The target is a DUF2508 family protein.

Target sequence: MRLSDTIDLMNSPDYRDRMKAEYLQTKIRRDALHEMCVKYEAGTLKFEPTCSLDLLKKQETIMSQYLYLLEIRASLEGICLEEGDEK

Starting nanobody, numbered sequentially along the chain: EVQLVESGGGVVQPGGSLRLSCAASGFDIDLYDLYWYRQAAGIERELIASIDVYLLTTYVDSVKGRFTISRDNSENTMYLQMNSLRAEDTGLYYCAALFLQYSREPSYWGQGTLVTVSS

Folding the sequences together gives this model.
Amino acid sequence: MRLSDTIDLMNSPDYRDRMKAEYLQTKIRRDALHEMCVKYEAGTLKFEPTCSLDLLKKQETIMSQYLYLLEIRASLEGICLEEGDEK
Amino acid sequence: EVQLVESGGGVVQPGGSLRLSCAASGFDIDLYDLYWYRQAAGIERELIASIDVYLLTTYVDSVKGRFTISRDNSENTMYLQMNSLRAEDTGLYYCAALFLQYSREPSYWGQGTLVTVSS
């Protein structure tokens, strides 16, 4: 699943699709941030981030908590959070 | 090994068209904003077009309406369609990639492909 694959969901008139888009986008961005933080801490990141590792790790933690809350909402509201064609 | 490789440059007459490709290897472009720059002789490299992770595009005024940037994330490739070429479009064309919103400058650059517009 790519960020570009979520555009149609994001523009849907159905709030459940829009919530799925928000979940997927946040999950993709959280996972990318996590990988970047790992590379930074390991000394293998090829560029200098715009802000401190401490701040970026806090951002990742908050995104993880938010994703967890969206998963709870999806369970309560009958929203499928699975990506694309996965079975 | 991380690499961006431009291709499709060449010699073309004014008013002609070229399609440039920028193929990425060693990383997936899905999480990168992508850019085309050009450098004419004796001038600093200039940004001419961009396309972000959501497919939003921008162009400098001198190419707007003539050039079209696109990306195919499944082919791991970016393109620049150049129409109505002019002599002032002559230069070395570079592609570049920037990881999301965490860096001020692109992390990866191509070596460039030469475009010459002459009679």

All structures and binding outcomes here come from computed models of the complex, not from measurements.

## Round 1: Y54M

In the binder's CDR2, Y54 rests against target L3, I7, Q25 and R29 and hydrogen-bonds to R29. What happens if it becomes methionine?

Prediction: The modelled interface improves, and Y54M enters the working design. M54 keeps target L3 and reaches M10, giving up the other contacts. A flexible, nonpolar side chain may fit this hydrophobic patch well enough to outweigh the lost hydrogen bond.

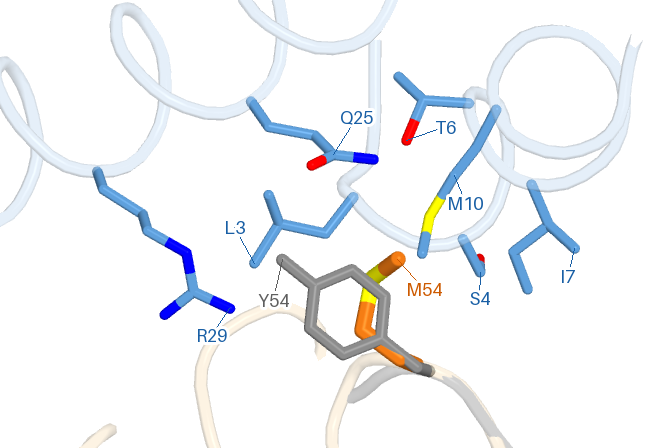
Y54M, with the old side chain in gray, the new one in orange and target residues, including L3, M10 and R29, in blue. These views use one predicted model apiece and draw its polar contacts as dashes; the text goes by what most predictions agree on, which may be fewer bonds.

## Round 2: D30W, M54G, L55S

Binder D30 forms a salt bridge with target R2, while M54 touches target L3 and M10, and L55 meets S4 and I7. How do tryptophan, glycine and serine fare in their places?

Prediction: Predicted affinity is far lower, and the binder cannot be placed reliably. Losing both a charge pair and hydrophobic bulk is a plausible cause, though no single mutation can be blamed.

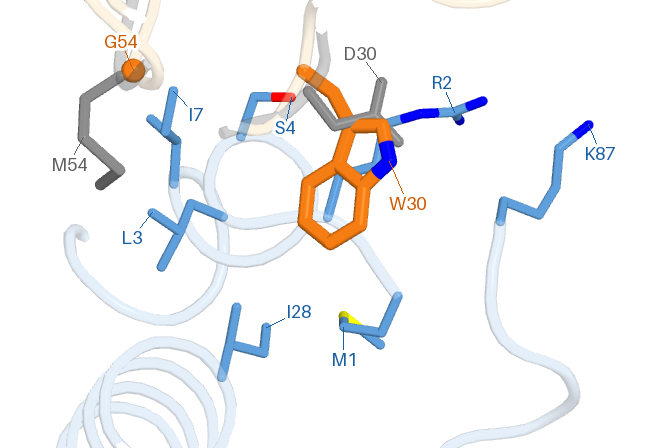
M54G and D30W, overlaid on the earlier pose near target R2, L3 and I7.

## Round 3: F99G, L100E, Q101E

In CDR3, F99 lies against target A32, M36 and F47, L100 grazes target L3, R29 and A32, and Q101 hydrogen-bonds to R29. What if these become a glycine and two glutamates?

Prediction: The result is a large predicted loss, with no dependable binding geometry. The trio probably removes too much nonpolar surface while putting charges near hydrophobic target residues.

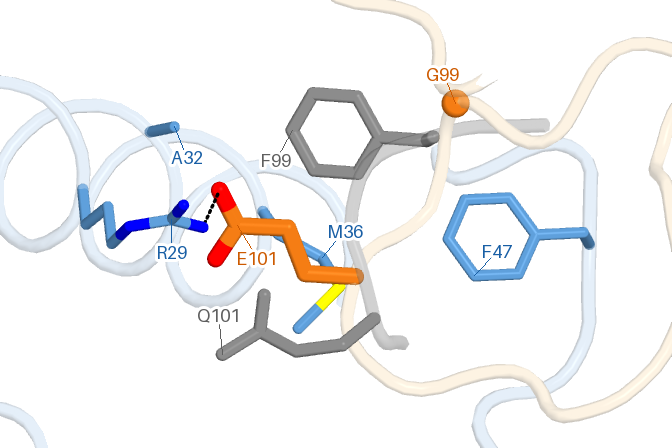
Q101E and F99G beside target R29, A32, M36 and F47.

## Round 4: M54F, Y102F, S107P

Binder M54 contacts target L3 and M10, and S107 contacts target F47. Binder Y102 sits among target L33, M36, F47 and L56, its backbone hydrogen-bonded to that of T50. What do two phenylalanines and a proline do here?

Prediction: The calculation strongly disfavors the set and finds no convincing docked arrangement. Proline might distort CDR3, but its effect cannot be separated from the others.

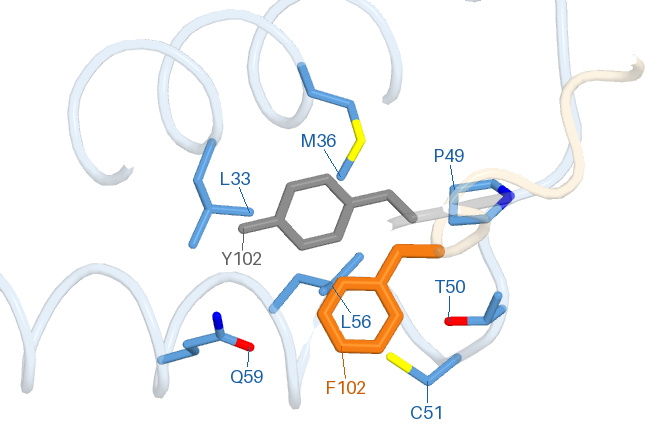
Y102F, overlaid on the earlier pose near target L33, M36, T50 and L56.

## Round 5: Q101G

Binder Q101 makes a hydrogen bond to target R29. What happens without its side chain?

Prediction: Predicted affinity is essentially unchanged, and the working design keeps Q101. Glycine makes no lasting target contact, which suggests that the hydrogen bond adds little overall.

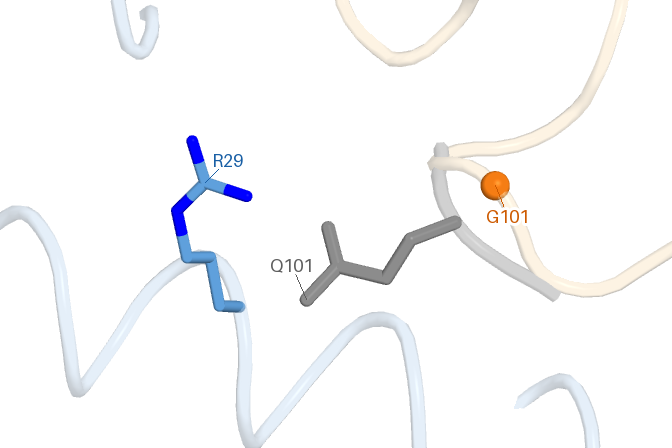
Q101G next to target R29.

## Round 6: Y102F

The ring of binder Y102 nestles against target L33, M36, F47 and L56. Does removing only its hydroxyl matter?

Prediction: The modelled interface deteriorates. F102 keeps the backbone bond to target T50 and most of the packing, but loses F47. The hydroxyl, which bonds to target Q59 in the starting model, may help position the ring.

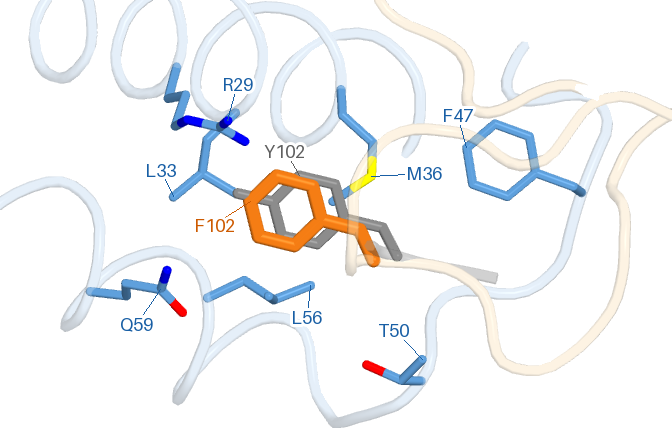
Y102F among target L33, M36, F47, L56 and Q59.

## Round 7: R104K

Binder R104 only brushes target T50. How does lysine compare?

Prediction: The calculation has no real preference, so R104 stays. Lysine makes the same glancing contact, as might be expected when one long, positive side chain replaces another at the edge of an interface.

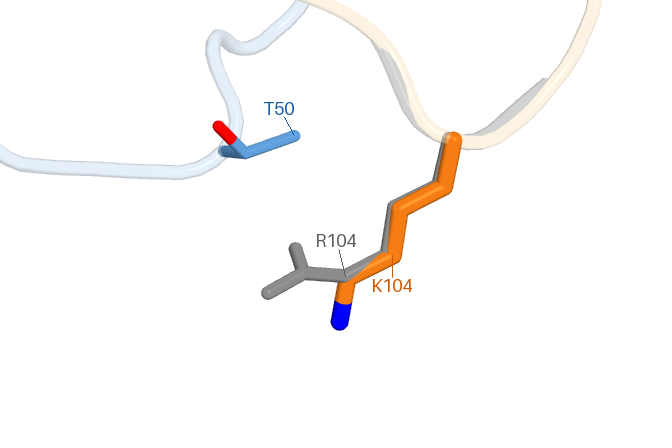
R104K beside target T50.

## Round 8: L100K

Binder L100 makes only light contact with target L3, R29 and A32. What does a positive charge do there?

Prediction: Predicted affinity is lower. K100 finds no stable partner on the target. Its charge may be unwelcome near target R29, or leucine may help support the binder's own loop.

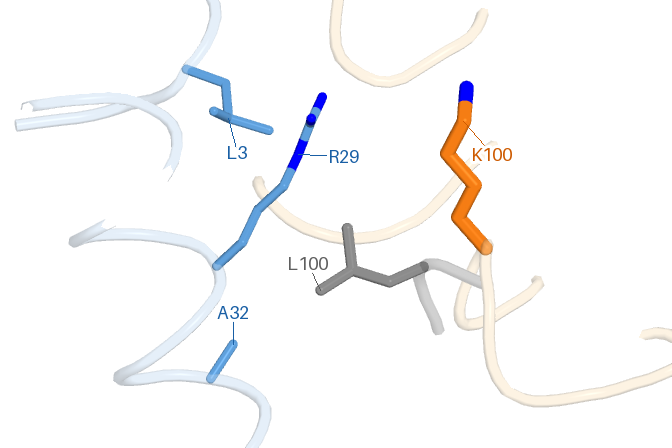
L100K near target L3, R29 and A32.

## Round 9: Y102W

Binder Y102 occupies the site formed by target L33, M36, F47 and L56. How does a larger ring fare?

Prediction: Tryptophan is disfavored by the calculation. It keeps the backbone bond to target T50 and trades contact with F47 for R29. Together with Y102F, this suggests that the site prefers tyrosine's particular shape and polar tip.

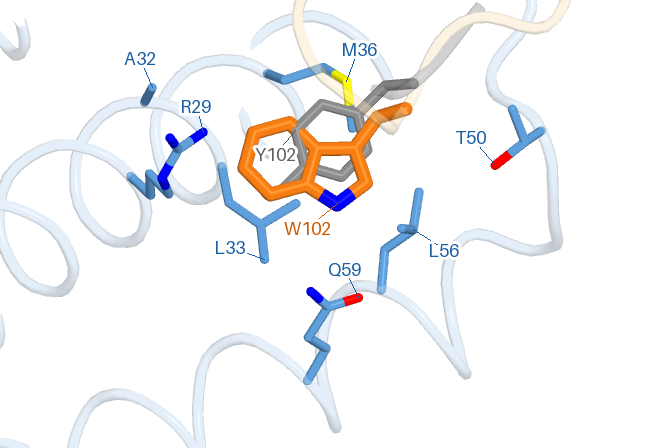
Y102W among target R29, L33, M36, T50 and L56.

## Round 10: F99M, L100F, S103W

Binder F99 presses against target A32, M36 and F47, L100 skims target L3, R29 and A32, and S103 leans on F47. What if they become methionine, phenylalanine and tryptophan?

Prediction: The modelled interface deteriorates sharply, leaving the binder's position uncertain. All three new residues are hydrophobic, so the likely lesson is that this surface also demands the appropriate shape.

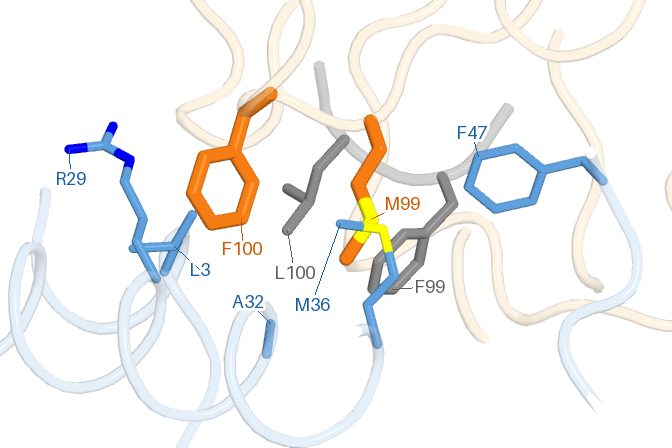
F99M and L100F with target L3, R29, A32, M36 and F47.

## Round 11: S107Y

Binder S107 sits against target F47. What does a tyrosine change?

Prediction: Predicted affinity holds about level, and S107 is retained. Y107 touches target K46 as well as F47 and hydrogen-bonds to the K46 backbone. Those added contacts bring no evident benefit, for reasons the contacts alone do not reveal.

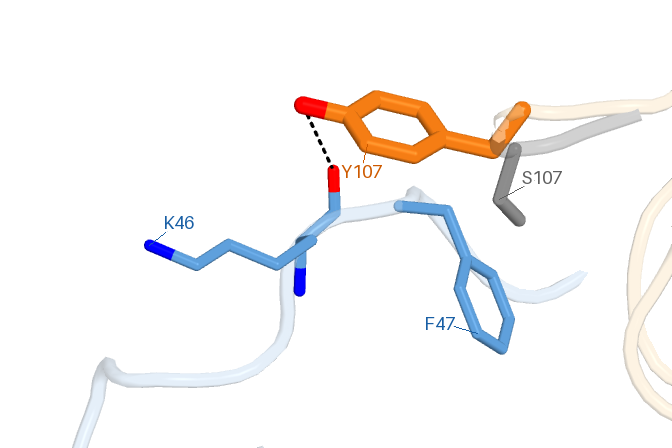
S107Y beside target K46 and F47.

## Round 12: M54F, L56K, Q101K

Binder M54 meets target L3 and M10, binder L56 has no regular target contact, and Q101 bonds to target R29. What follows from a phenylalanine and two lysines?

Prediction: This is a predicted loss. F54 touches target L3 and I7 but not M10, and neither lysine engages the target, although binder D30 gains a hydrogen bond to the L3 backbone. Losing M10 or putting a positive charge near R29 could each contribute.

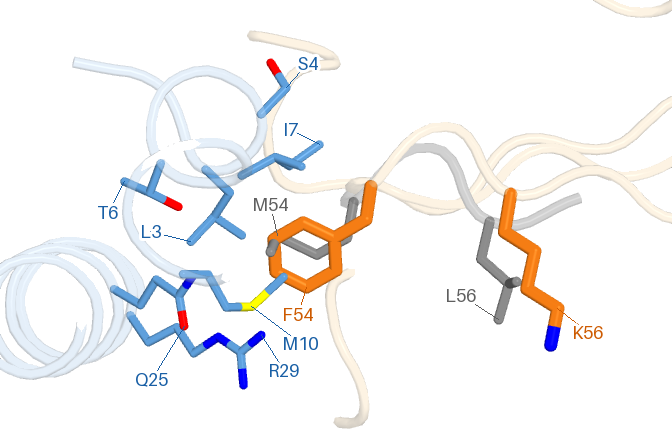
M54F and L56K with target residues including L3, I7 and M10.

## Round 13: F99V

Binder F99 spans target A32, M36 and F47. How does the smaller, still hydrophobic valine compare?

Prediction: Predicted affinity falls steeply, and no trustworthy complex emerges. This single mutation isolates the importance of F99. A short, branched side chain probably cannot bridge the target's helix and the loop carrying F47.

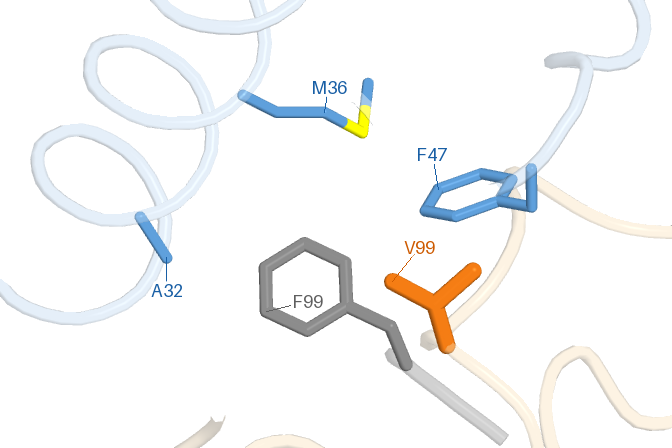
F99V facing target A32, M36 and F47.

## Round 14: Q101D

Binder Q101 still hydrogen-bonds to target R29. What does a shorter, negatively charged aspartate do?

Prediction: The calculation favors it, and Q101D joins Y54M in the working design. D101 loses the bond and merely grazes target T50. Binder Y102 gives up target L56 but gains A32 and a hydrogen bond to the R29 backbone, while binder R104 pairs backbones with target E48. The benefit seems to be indirect, coming from how the loop settles.

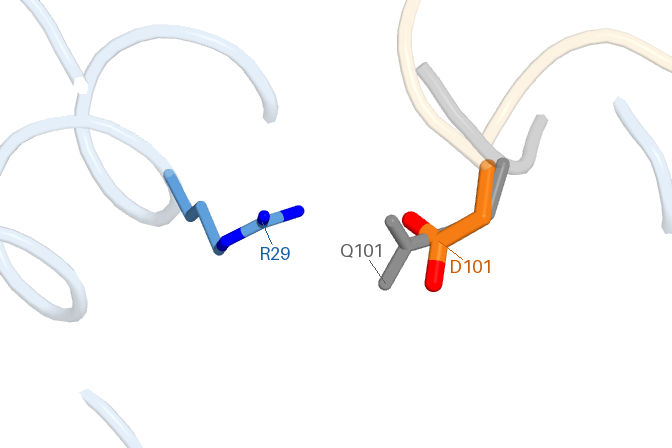
Q101D next to target R29.

## Round 15: S103G

Binder S103 rests on target F47. What if it is trimmed to glycine?

Prediction: The modelled interface deteriorates. G103 only skims target F47, E48 and T50. The contacts that binder Y102 and R104 gained in round 14 disappear, although Y102 picks up target F47 and L56, and binder L31 meets A32. A side chain here may both cover F47 and steady the loop.

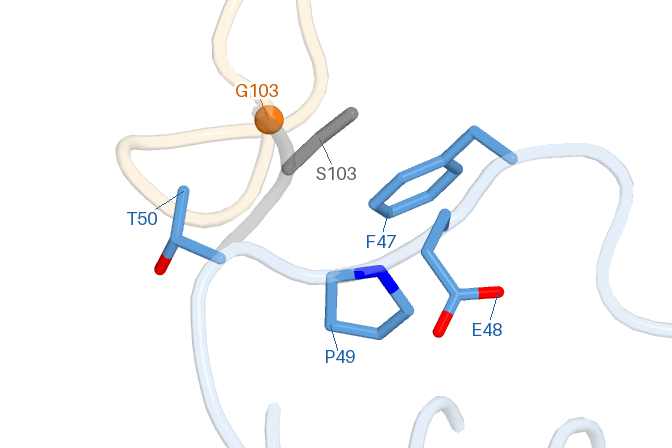
S103G beside target F47, E48, P49 and T50.

## Round 16: L98N, D101G, S103T

Binder L98 has no persistent target contact, D101 brushes target T50, and S103 touches target F47. How do asparagine, glycine and threonine fare together?

Prediction: The set gives a predicted gain, and all three enter the working design. T103 keeps the contact with target F47, while N98 and G101 do not engage the target. Binder L31 meets target A32, and Y102 regains target L56 and adds a hydrogen bond from its backbone to T50. The contacts gained in round 14 are lost. CDR3 probably reseats itself, but no one mutation can take the credit.

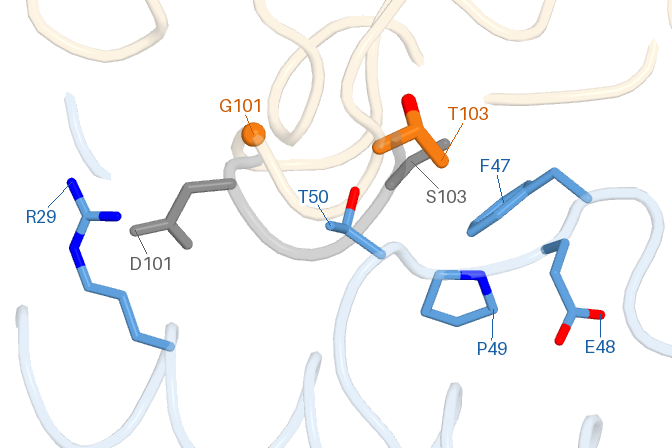
S103T and D101G with target R29, F47, E48, P49 and T50.

## Round 17: L100Q

Binder L100 lies just within reach of target L3, R29 and A32. What about a polar but uncharged glutamine?

Prediction: Predicted affinity is much lower. Q100 hydrogen-bonds to target R29, and binder L31 and R104 gain packing against target L3 and T50, respectively. However, binder Y102 and R104 each lose a hydrogen bond from their backbone to T50. Taken with L100K, this suggests that leucine helps hold the loop in its binding shape.

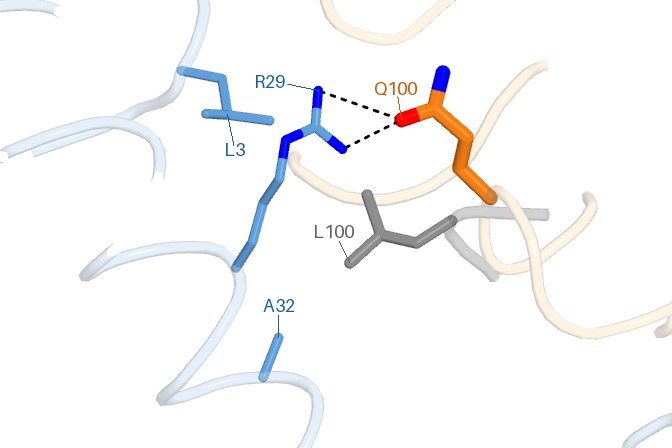
L100Q near target L3, R29 and A32.

## Round 18: D30Y

In CDR1, binder D30 lies against target R2 and forms a salt bridge with it. How does tyrosine compare?

Prediction: The mutation is disfavored by the calculation. Y30 still touches R2, but the salt bridge is gone. Binder M54 shifts from target M10 to Q25, L55 loses target I7, and Y102 loses a hydrogen bond to target T50. The charge pair may help align the whole binder.

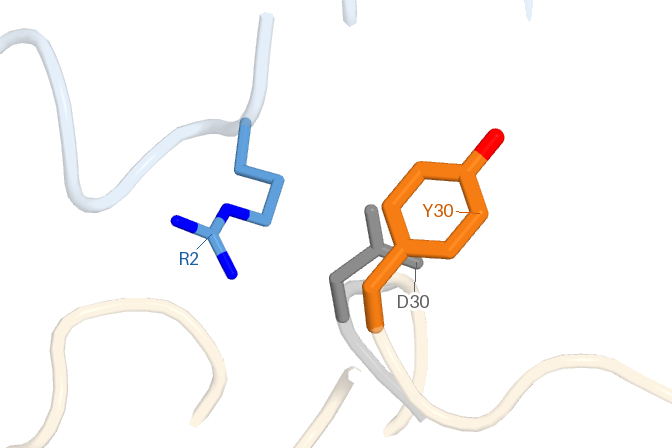
D30Y beside target R2.

## What this target wants

The best design is the one from round 16. It carries Y54M, L98N, Q101G and S103T relative to the start, with far higher predicted affinity and a confidently modelled interface.

Final sequence: EVQLVESGGGVVQPGGSLRLSCAASGFDIDLYDLYWYRQAAGIERELIASIDVMLLTTYVDSVKGRFTISRDNSENTMYLQMNSLRAEDTGLYYCAANFLGYTREPSYWGQGTLVTVSS

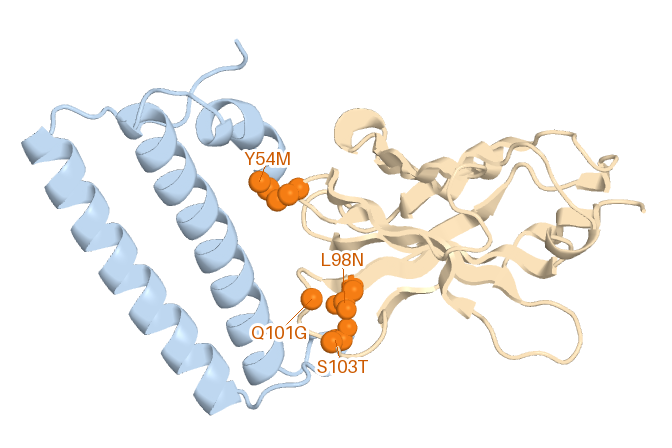
The final complex, with the target in pale blue, the binder in pale orange and side chains that differ from the start as orange spheres.

The predictions favor two aromatic anchors in the binder's CDR3. Phenylalanine at 99 covers target A32, M36 and F47. Tyrosine at 102 lies against target L33, M36 and L56 and hydrogen-bonds to T50 and Q59. Around them, the models prefer leucine at 100, despite its sparse contacts, and a small side chain such as threonine or serine at 103 against target F47. Position 101 accepts glycine or aspartate and needs no bond to target R29, while 104 and 107 tolerate lysine and tyrosine, respectively.

Outside CDR3, the calculation favors aspartate at 30 to pair with target R2, and methionine at 54 against target L3 and M10, flanked by the binder's hydrophobic V53 and L55.

The predictions argue against shrinking F99, swapping Y102 for another aromatic, making position 100 polar or charged, removing the side chain at 103, or giving up the salt bridge at 30. An extra hydrogen bond is not by itself a predicted gain, and keeping the anchors well seated appears to matter more.